# Changing a nanobody against ParE

The target is plasmid stabilization system protein ParE from Hyphomicrobiales.

Target sequence: MRVVFTAAALDDLDRILDHIAENFPTVAEPFRTRLTAVLARIGEWPQSAQHVADDPGVRLAPLIRYPYNVFYRVTADAVEILHIHHVARE

Starting nanobody, numbered sequentially along its chain: QVQLVESGGGLVQPGGSLRLSCAASRSLSDFVEVGWYRQAPGKERESVASHNRFVPTYYADSVKGRFTISRDNAKNTVYLQMNSLKPEDTAVYYCTTQDRKTGAFSWGQGTQVTVSS

Every structure and outcome here is a model's prediction, not an experimental measurement.

## G103→D

Binder G103, in CDR3, only grazes target A7 and L10. What G103→D produces is much weaker predicted binding, and the variant cannot be placed reliably on the target. Aspartate may put unwelcome bulk and charge beside these nonpolar residues, or the loop may need glycine's flexibility. The starting design remains the parent sequence, the best so far and the basis for the next variant.

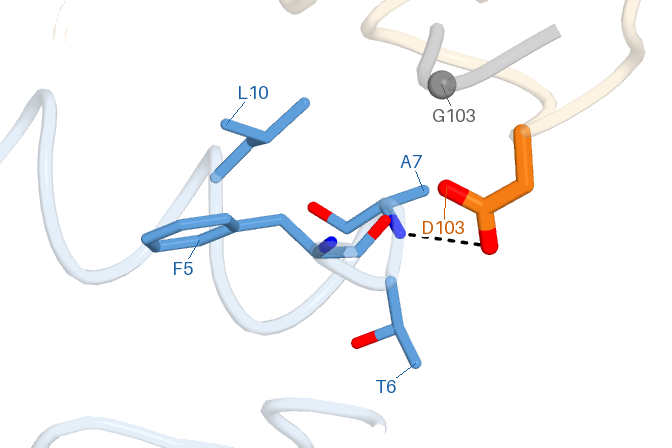
G103→D beside target A7 and L10, with the old residue gray, the new one orange and target residues blue. Here and below, any dashes link polar atoms that lie close in one sampled model; the discussion ignores those that don't recur across predictions.

## V55→Y

In CDR2, binder V55 rests against target V3 and L39. With tyrosine here, the complex is predicted to form less readily, so valine stays.

Y55 keeps both contacts, reaches target A40 and G43, and hydrogen-bonds to the backbone of target M1. However, binder F54 loses its packing against target R32 and its backbone hydrogen bond with T36. The larger ring probably gains contacts at its neighbour's expense.

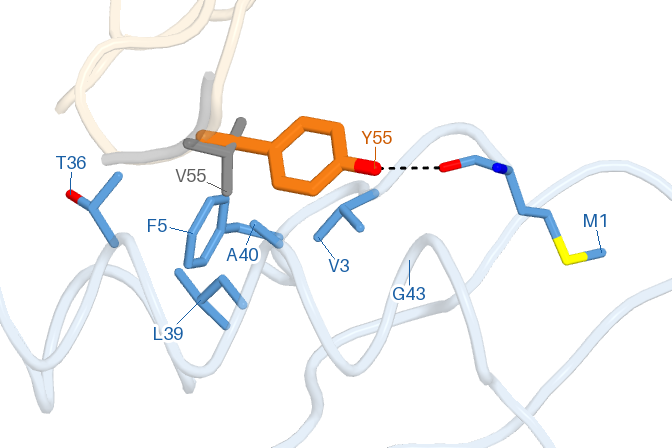
V55→Y among target M1, V3, L39, A40 and G43.

## E33→D, V55→I and F105→W

Binder E33 in CDR1 forms a salt bridge with target R2, V55 touches target V3 and L39, and F105 in CDR3 brushes target R2. Compared with the parent sequence, this variant shows a gain in predicted affinity, and all three changes carry forward.

The shorter D33 keeps the salt bridge, I55 adds target F5, and W105 meets target V4. Binder V32 also reaches target F5, while binder S47 and S50 hydrogen-bond to R2. Better nonpolar packing and a closer fit around the arginine may both help, but no single change can take the credit.

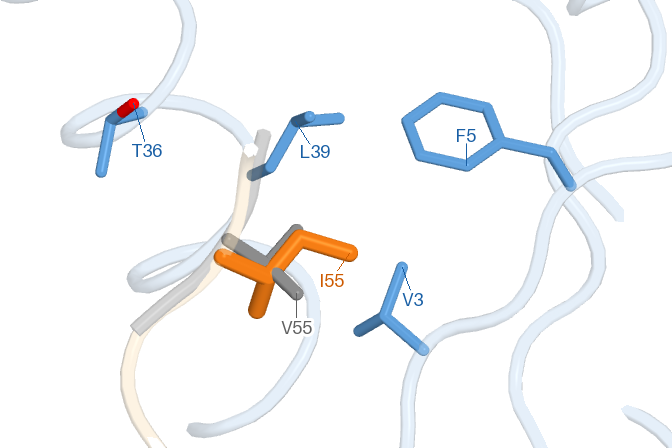
V55→I beside target V3, F5 and L39.

## N52→Y, R53→W and F54→W

In the binder's CDR2, N52 skims target V3 and F5, and R53 makes a backbone hydrogen bond with target R32 despite their like charges. F54 nestles among target F5, L13, L17 and R32, with a backbone hydrogen bond to T36.

This set falls far below the parent sequence in the prediction and is dropped. No dependable pose emerges. Three large rings in a row may overcrowd the loop, though their effects cannot be separated.

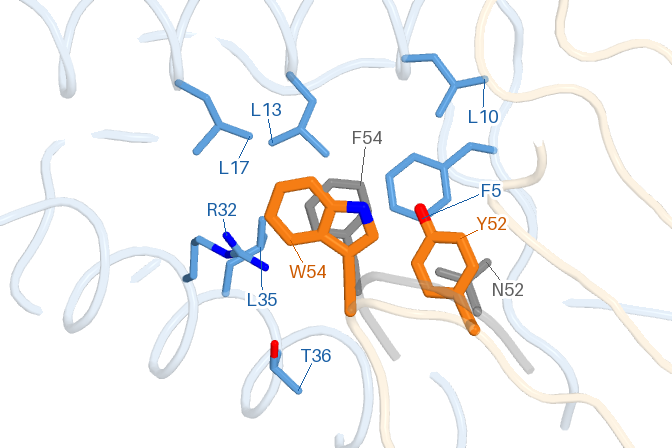
F54→W and N52→Y with target F5, L13, L17 and R32.

## I55→A

Binder I55 lies against target V3, F5 and L39. Trimming it to alanine appears to improve modelled binding, and A55 enters the parent sequence.

Alanine keeps only the V3 contact. Binder F54 trades target R32 for L35, and binder V32 loses target F5. The contacts alone do not explain the gain, though a small neighbour may let F54 settle better against the target's hydrophobic residues.

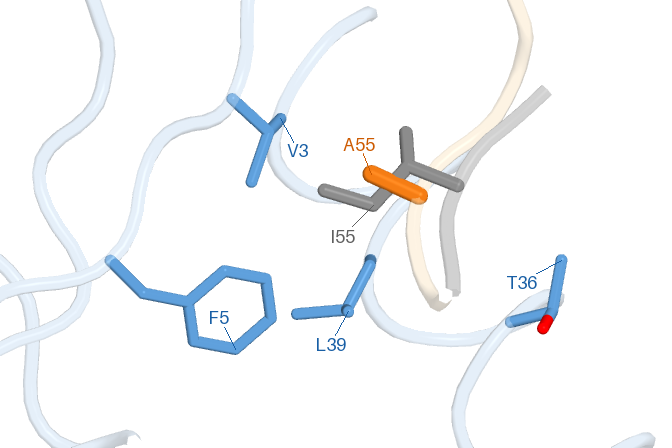
I55→A near target V3, F5 and L39.

## G103→M

Methionine replaces binder G103, which lightly touches target A7 and L10. Predicted binding decreases sharply, so glycine is kept.

The model finds no convincing complex. Since uncharged methionine also fares badly, aspartate's charge is unlikely to be the whole problem. Limited room or a need for glycine's backbone freedom would fit both variants.

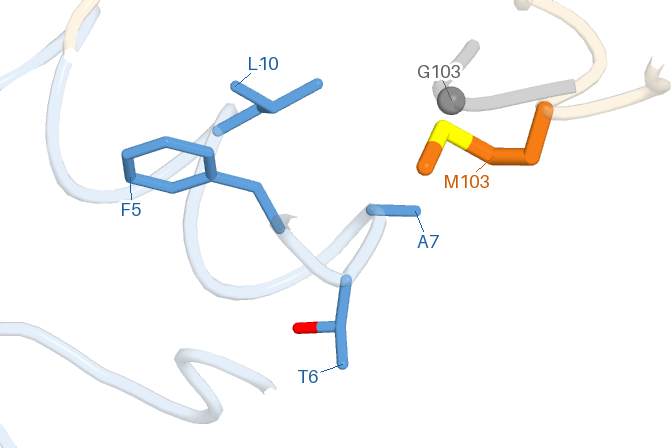
G103→M beside target A7 and L10.

## S50→D

Binder S50 in CDR2 hydrogen-bonds to target R2. Changing it to aspartate produces weaker predicted binding, and serine stays.

D50 packs against R2 and forms a salt bridge with it, but binder F54 loses its backbone hydrogen bond to target T36. Binder D33 already pairs with this arginine, so a second acid may not repay the cost of shedding its water.

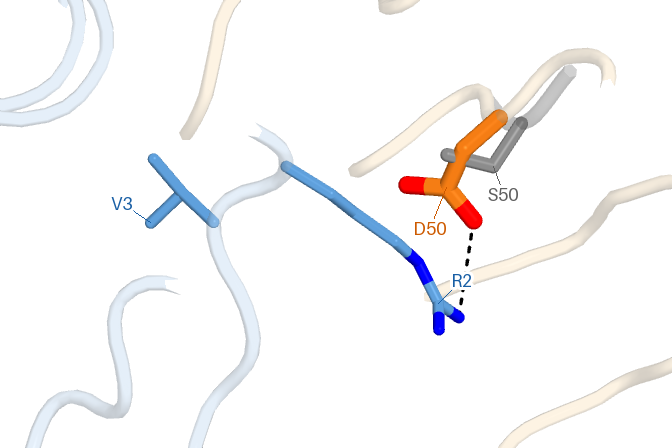
S50→D with target R2 and V3.

## P56→Y, Q98→V and G103→M

Binder P56 in CDR2 sits against target A40, Q98 in CDR3 hydrogen-bonds to the backbone of target F5, and G103 grazes target A7 and L10. With these changes, the complex is expected to form far less readily, and none is kept.

The variant's placement is uncertain. G103→M is damaging alone and could account for the result. Valine also lacks glutamine's hydrogen-bonding amide, and losing proline may loosen CDR2.

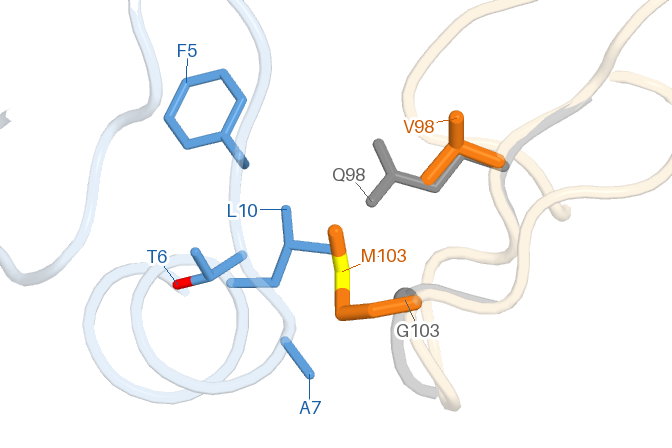
G103→M and Q98→V, laid onto the parent sequence's pose, near target F5, A7 and L10.

## S50→R, Y58→S and K101→R

Binder S50 hydrogen-bonds to target R2, Y58 in CDR2 leans on target M1 and R2, and K101 in CDR3 has no steady partner at this stage. The variant greatly underperforms the parent sequence in the model and is set aside.

There is no trustworthy pose to inspect. Plausibly, R50 repels target R2 while S58 removes the ring that covers it.

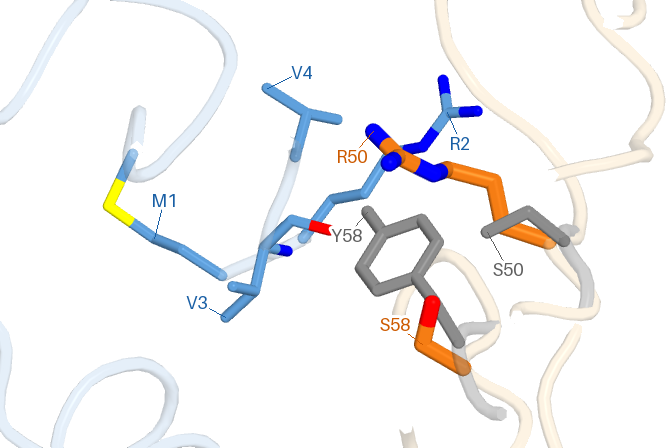
Y58→S and S50→R, overlaid on the parent sequence's pose, beside target M1 and R2.

## Y58→L

Here binder Y58, which contacts target M1 and R2, changes alone. Leucine appears to impair predicted binding severely, so tyrosine remains.

The model cannot settle on a bound arrangement. Hydrophobicity alone seems insufficient: a flat aromatic ring can lie along an arginine in a way that branched leucine cannot.

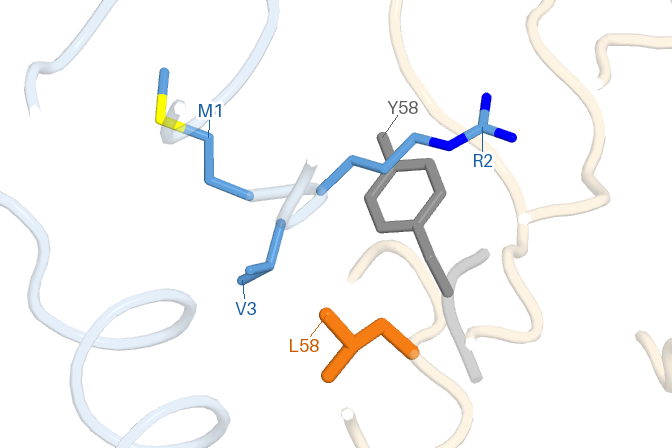
Y58→L with target M1, R2 and V3.

## D33→Y, R100→Y and G103→N

Binder D33 and CDR3 residue R100 form salt bridges with target R2 and D14 respectively, while G103 skirts target A7 and L10. Computed binding drops steeply, and the parent sequence stands.

No reliable contacts can be assigned. The variant removes two charged partners and a glycine already seen to be sensitive, so the blame cannot be apportioned.

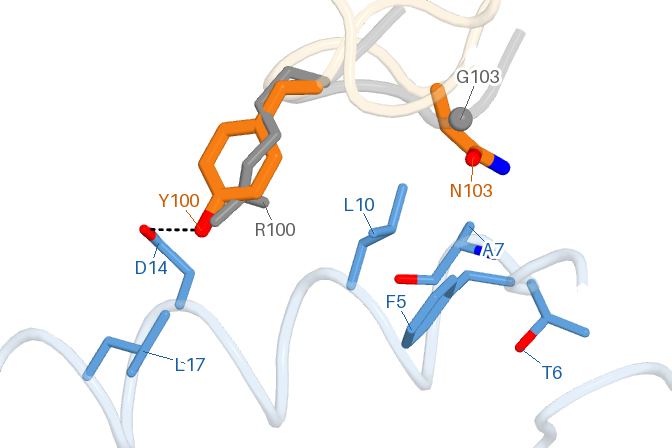
R100→Y and G103→N near target A7, L10 and D14.

## N52→Y, F54→L and P56→V

Binder N52 brushes target V3 and F5, and P56 meets target A40. Between them, F54 contacts target F5, L13, L17 and L35 and makes its backbone hydrogen bond with T36. These changes yield far weaker predicted binding and are discarded.

The binding geometry is unresolved. Leucine may fill the hydrophobic site less fully than phenylalanine, but either accompanying change could also distort CDR2.

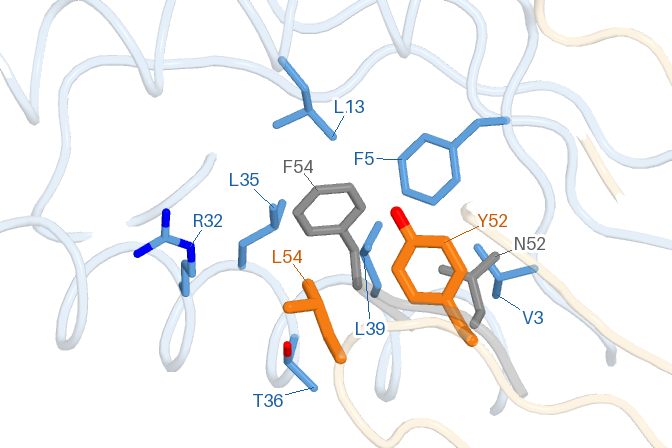
F54→L and N52→Y, placed on the parent sequence's pose, with target V3, F5, L13 and L35.

## N52→F

Binder N52, only marginally in contact with target V3 and F5, now changes alone. With phenylalanine here, the complex is predicted to form much less readily, and asparagine is retained.

As with both variants carrying Y52, no credible pose results. Light contact need not mean spare room: a ring may not fit, or asparagine may help shape the loop.

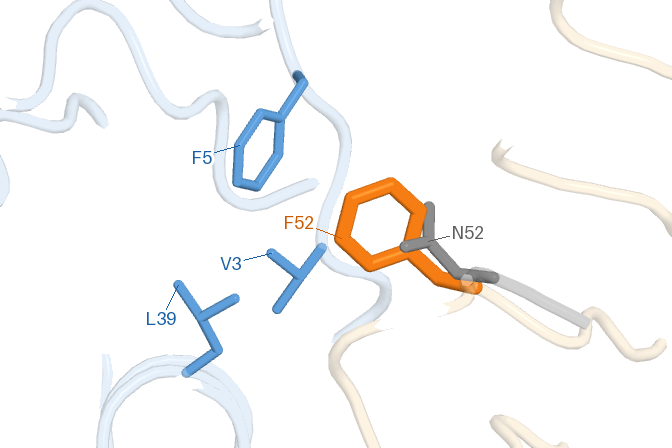
N52→F beside target V3, F5 and L39.

## S50→D, F54→Y and G103→K

Binder S50 hydrogen-bonds to target R2, F54 sits among target F5, L13, L17 and L35, and G103 just reaches target A7 and L10. Against the parent sequence, this variant shows a large loss of predicted affinity and is not adopted.

Its contacts nevertheless look attractive. D50 forms a salt bridge with R2, Y54 preserves phenylalanine's contacts, and K103 lies against A7 and L10 while pairing with target D11. Binder A55 gains target L39, although binder S47 loses its hydrogen bond to R2. These contacts do not explain so large a loss, but it agrees with the earlier single changes at positions 50 and 103. The effect of Y54 itself remains unknown.

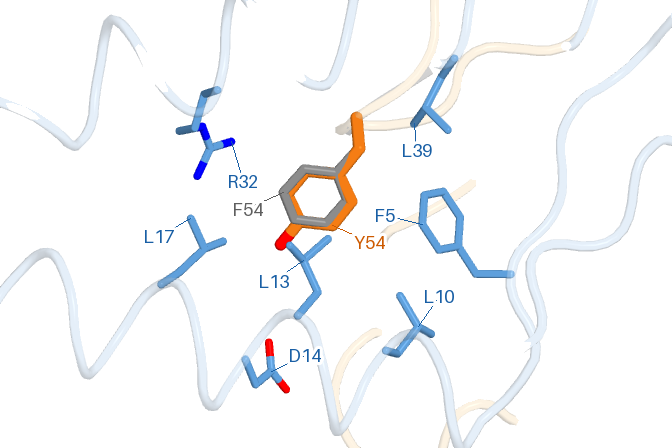
F54→Y among target F5, L13, L17 and R32.

## R100→F

Phenylalanine replaces binder R100, which forms a salt bridge with target D14. The variant outperforms the parent sequence in the prediction and takes its place.

F100 gives up the salt bridge and lies against target L10 and D14. Binder V32, F54 and Q98 gain contacts with target F5, R32 and L10 respectively, while binder S47 loses its hydrogen bond to target R2. Covering nonpolar L10 is probably worth more than the original charge pair, especially as binder K101 pairs with D14 in this complex.

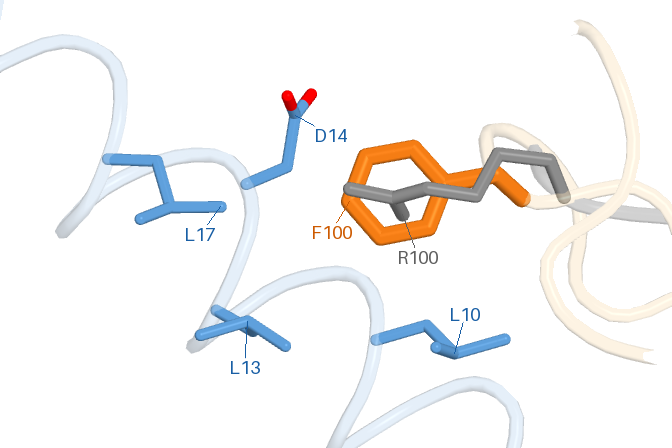
R100→F beside target L10 and D14.

## A55→Y, F100→W and T102→Y

Binder A55 touches target V3, F100 covers target L10 and D14, and T102 in CDR3 grazes target A7. Together, the changes appear to impair modelled binding greatly, so the parent sequence is unchanged.

Y55 again adds target L39, A40 and G43 and hydrogen-bonds to the M1 backbone, while W100 and Y102 keep their predecessors' contacts. Binder P56 and W105 pick up target T36 and V4, but binder V32 and Q98 lose their packing against target F5 and L10. Y55 is a reasonable suspect, being unfavorable alone earlier, though the larger CDR3 rings may contribute.

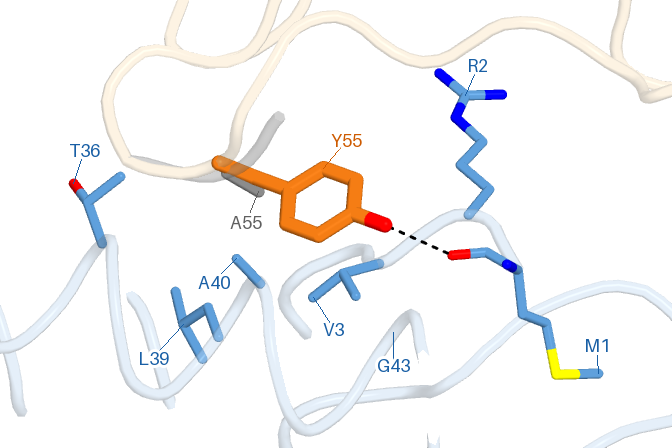
A55→Y among target M1, V3, L39, A40 and G43.

## What ParE wants from a binder

The best design carries E33→D, V55→A, R100→F and F105→W. It is predicted to bind far better than the starting nanobody, with a confidently modelled interface.

Final sequence: QVQLVESGGGLVQPGGSLRLSCAASRSLSDFVDVGWYRQAPGKERESVASHNRFAPTYYADSVKGRFTISRDNAKNTVYLQMNSLKPEDTAVYYCTTQDFKTGAWSWGQGTQVTVSS

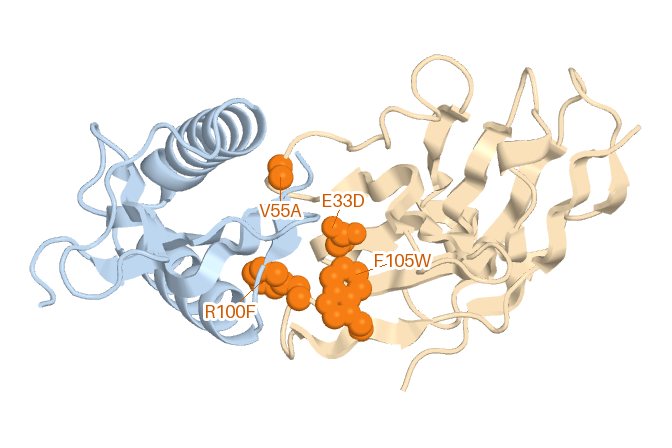
The whole final complex, with the target pale blue, the binder pale orange and side chains that differ from the start as orange spheres.

Around target R2, the predictions favor one acid at binder position 33, neutral hydrogen-bonding partners at Y37 and S50, and an aromatic ring at Y58. Adding an acid at 50 or putting leucine at 58 is disfavored.

On the target's hydrophobic face, they favor binder F54 against F5, L13, L17 and L35, with its backbone hydrogen bond to T36 intact. Next to it, a small residue at binder position 55 touches target V3, and binder P56 meets target A40. Binder V32 and F100 cover target L10, binder Q98 holds the backbone of target F5, and binder K101 supplies a positive charge for target D14. Several of these roles rest on modelled contacts without an isolated change to test them.

The predictions argue against large rings at binder positions 52 and 55, and against replacing binder G103. Extra contacts or salt bridges do not by themselves improve predicted binding, which seems to depend more on how well each side chain fits with its neighbours.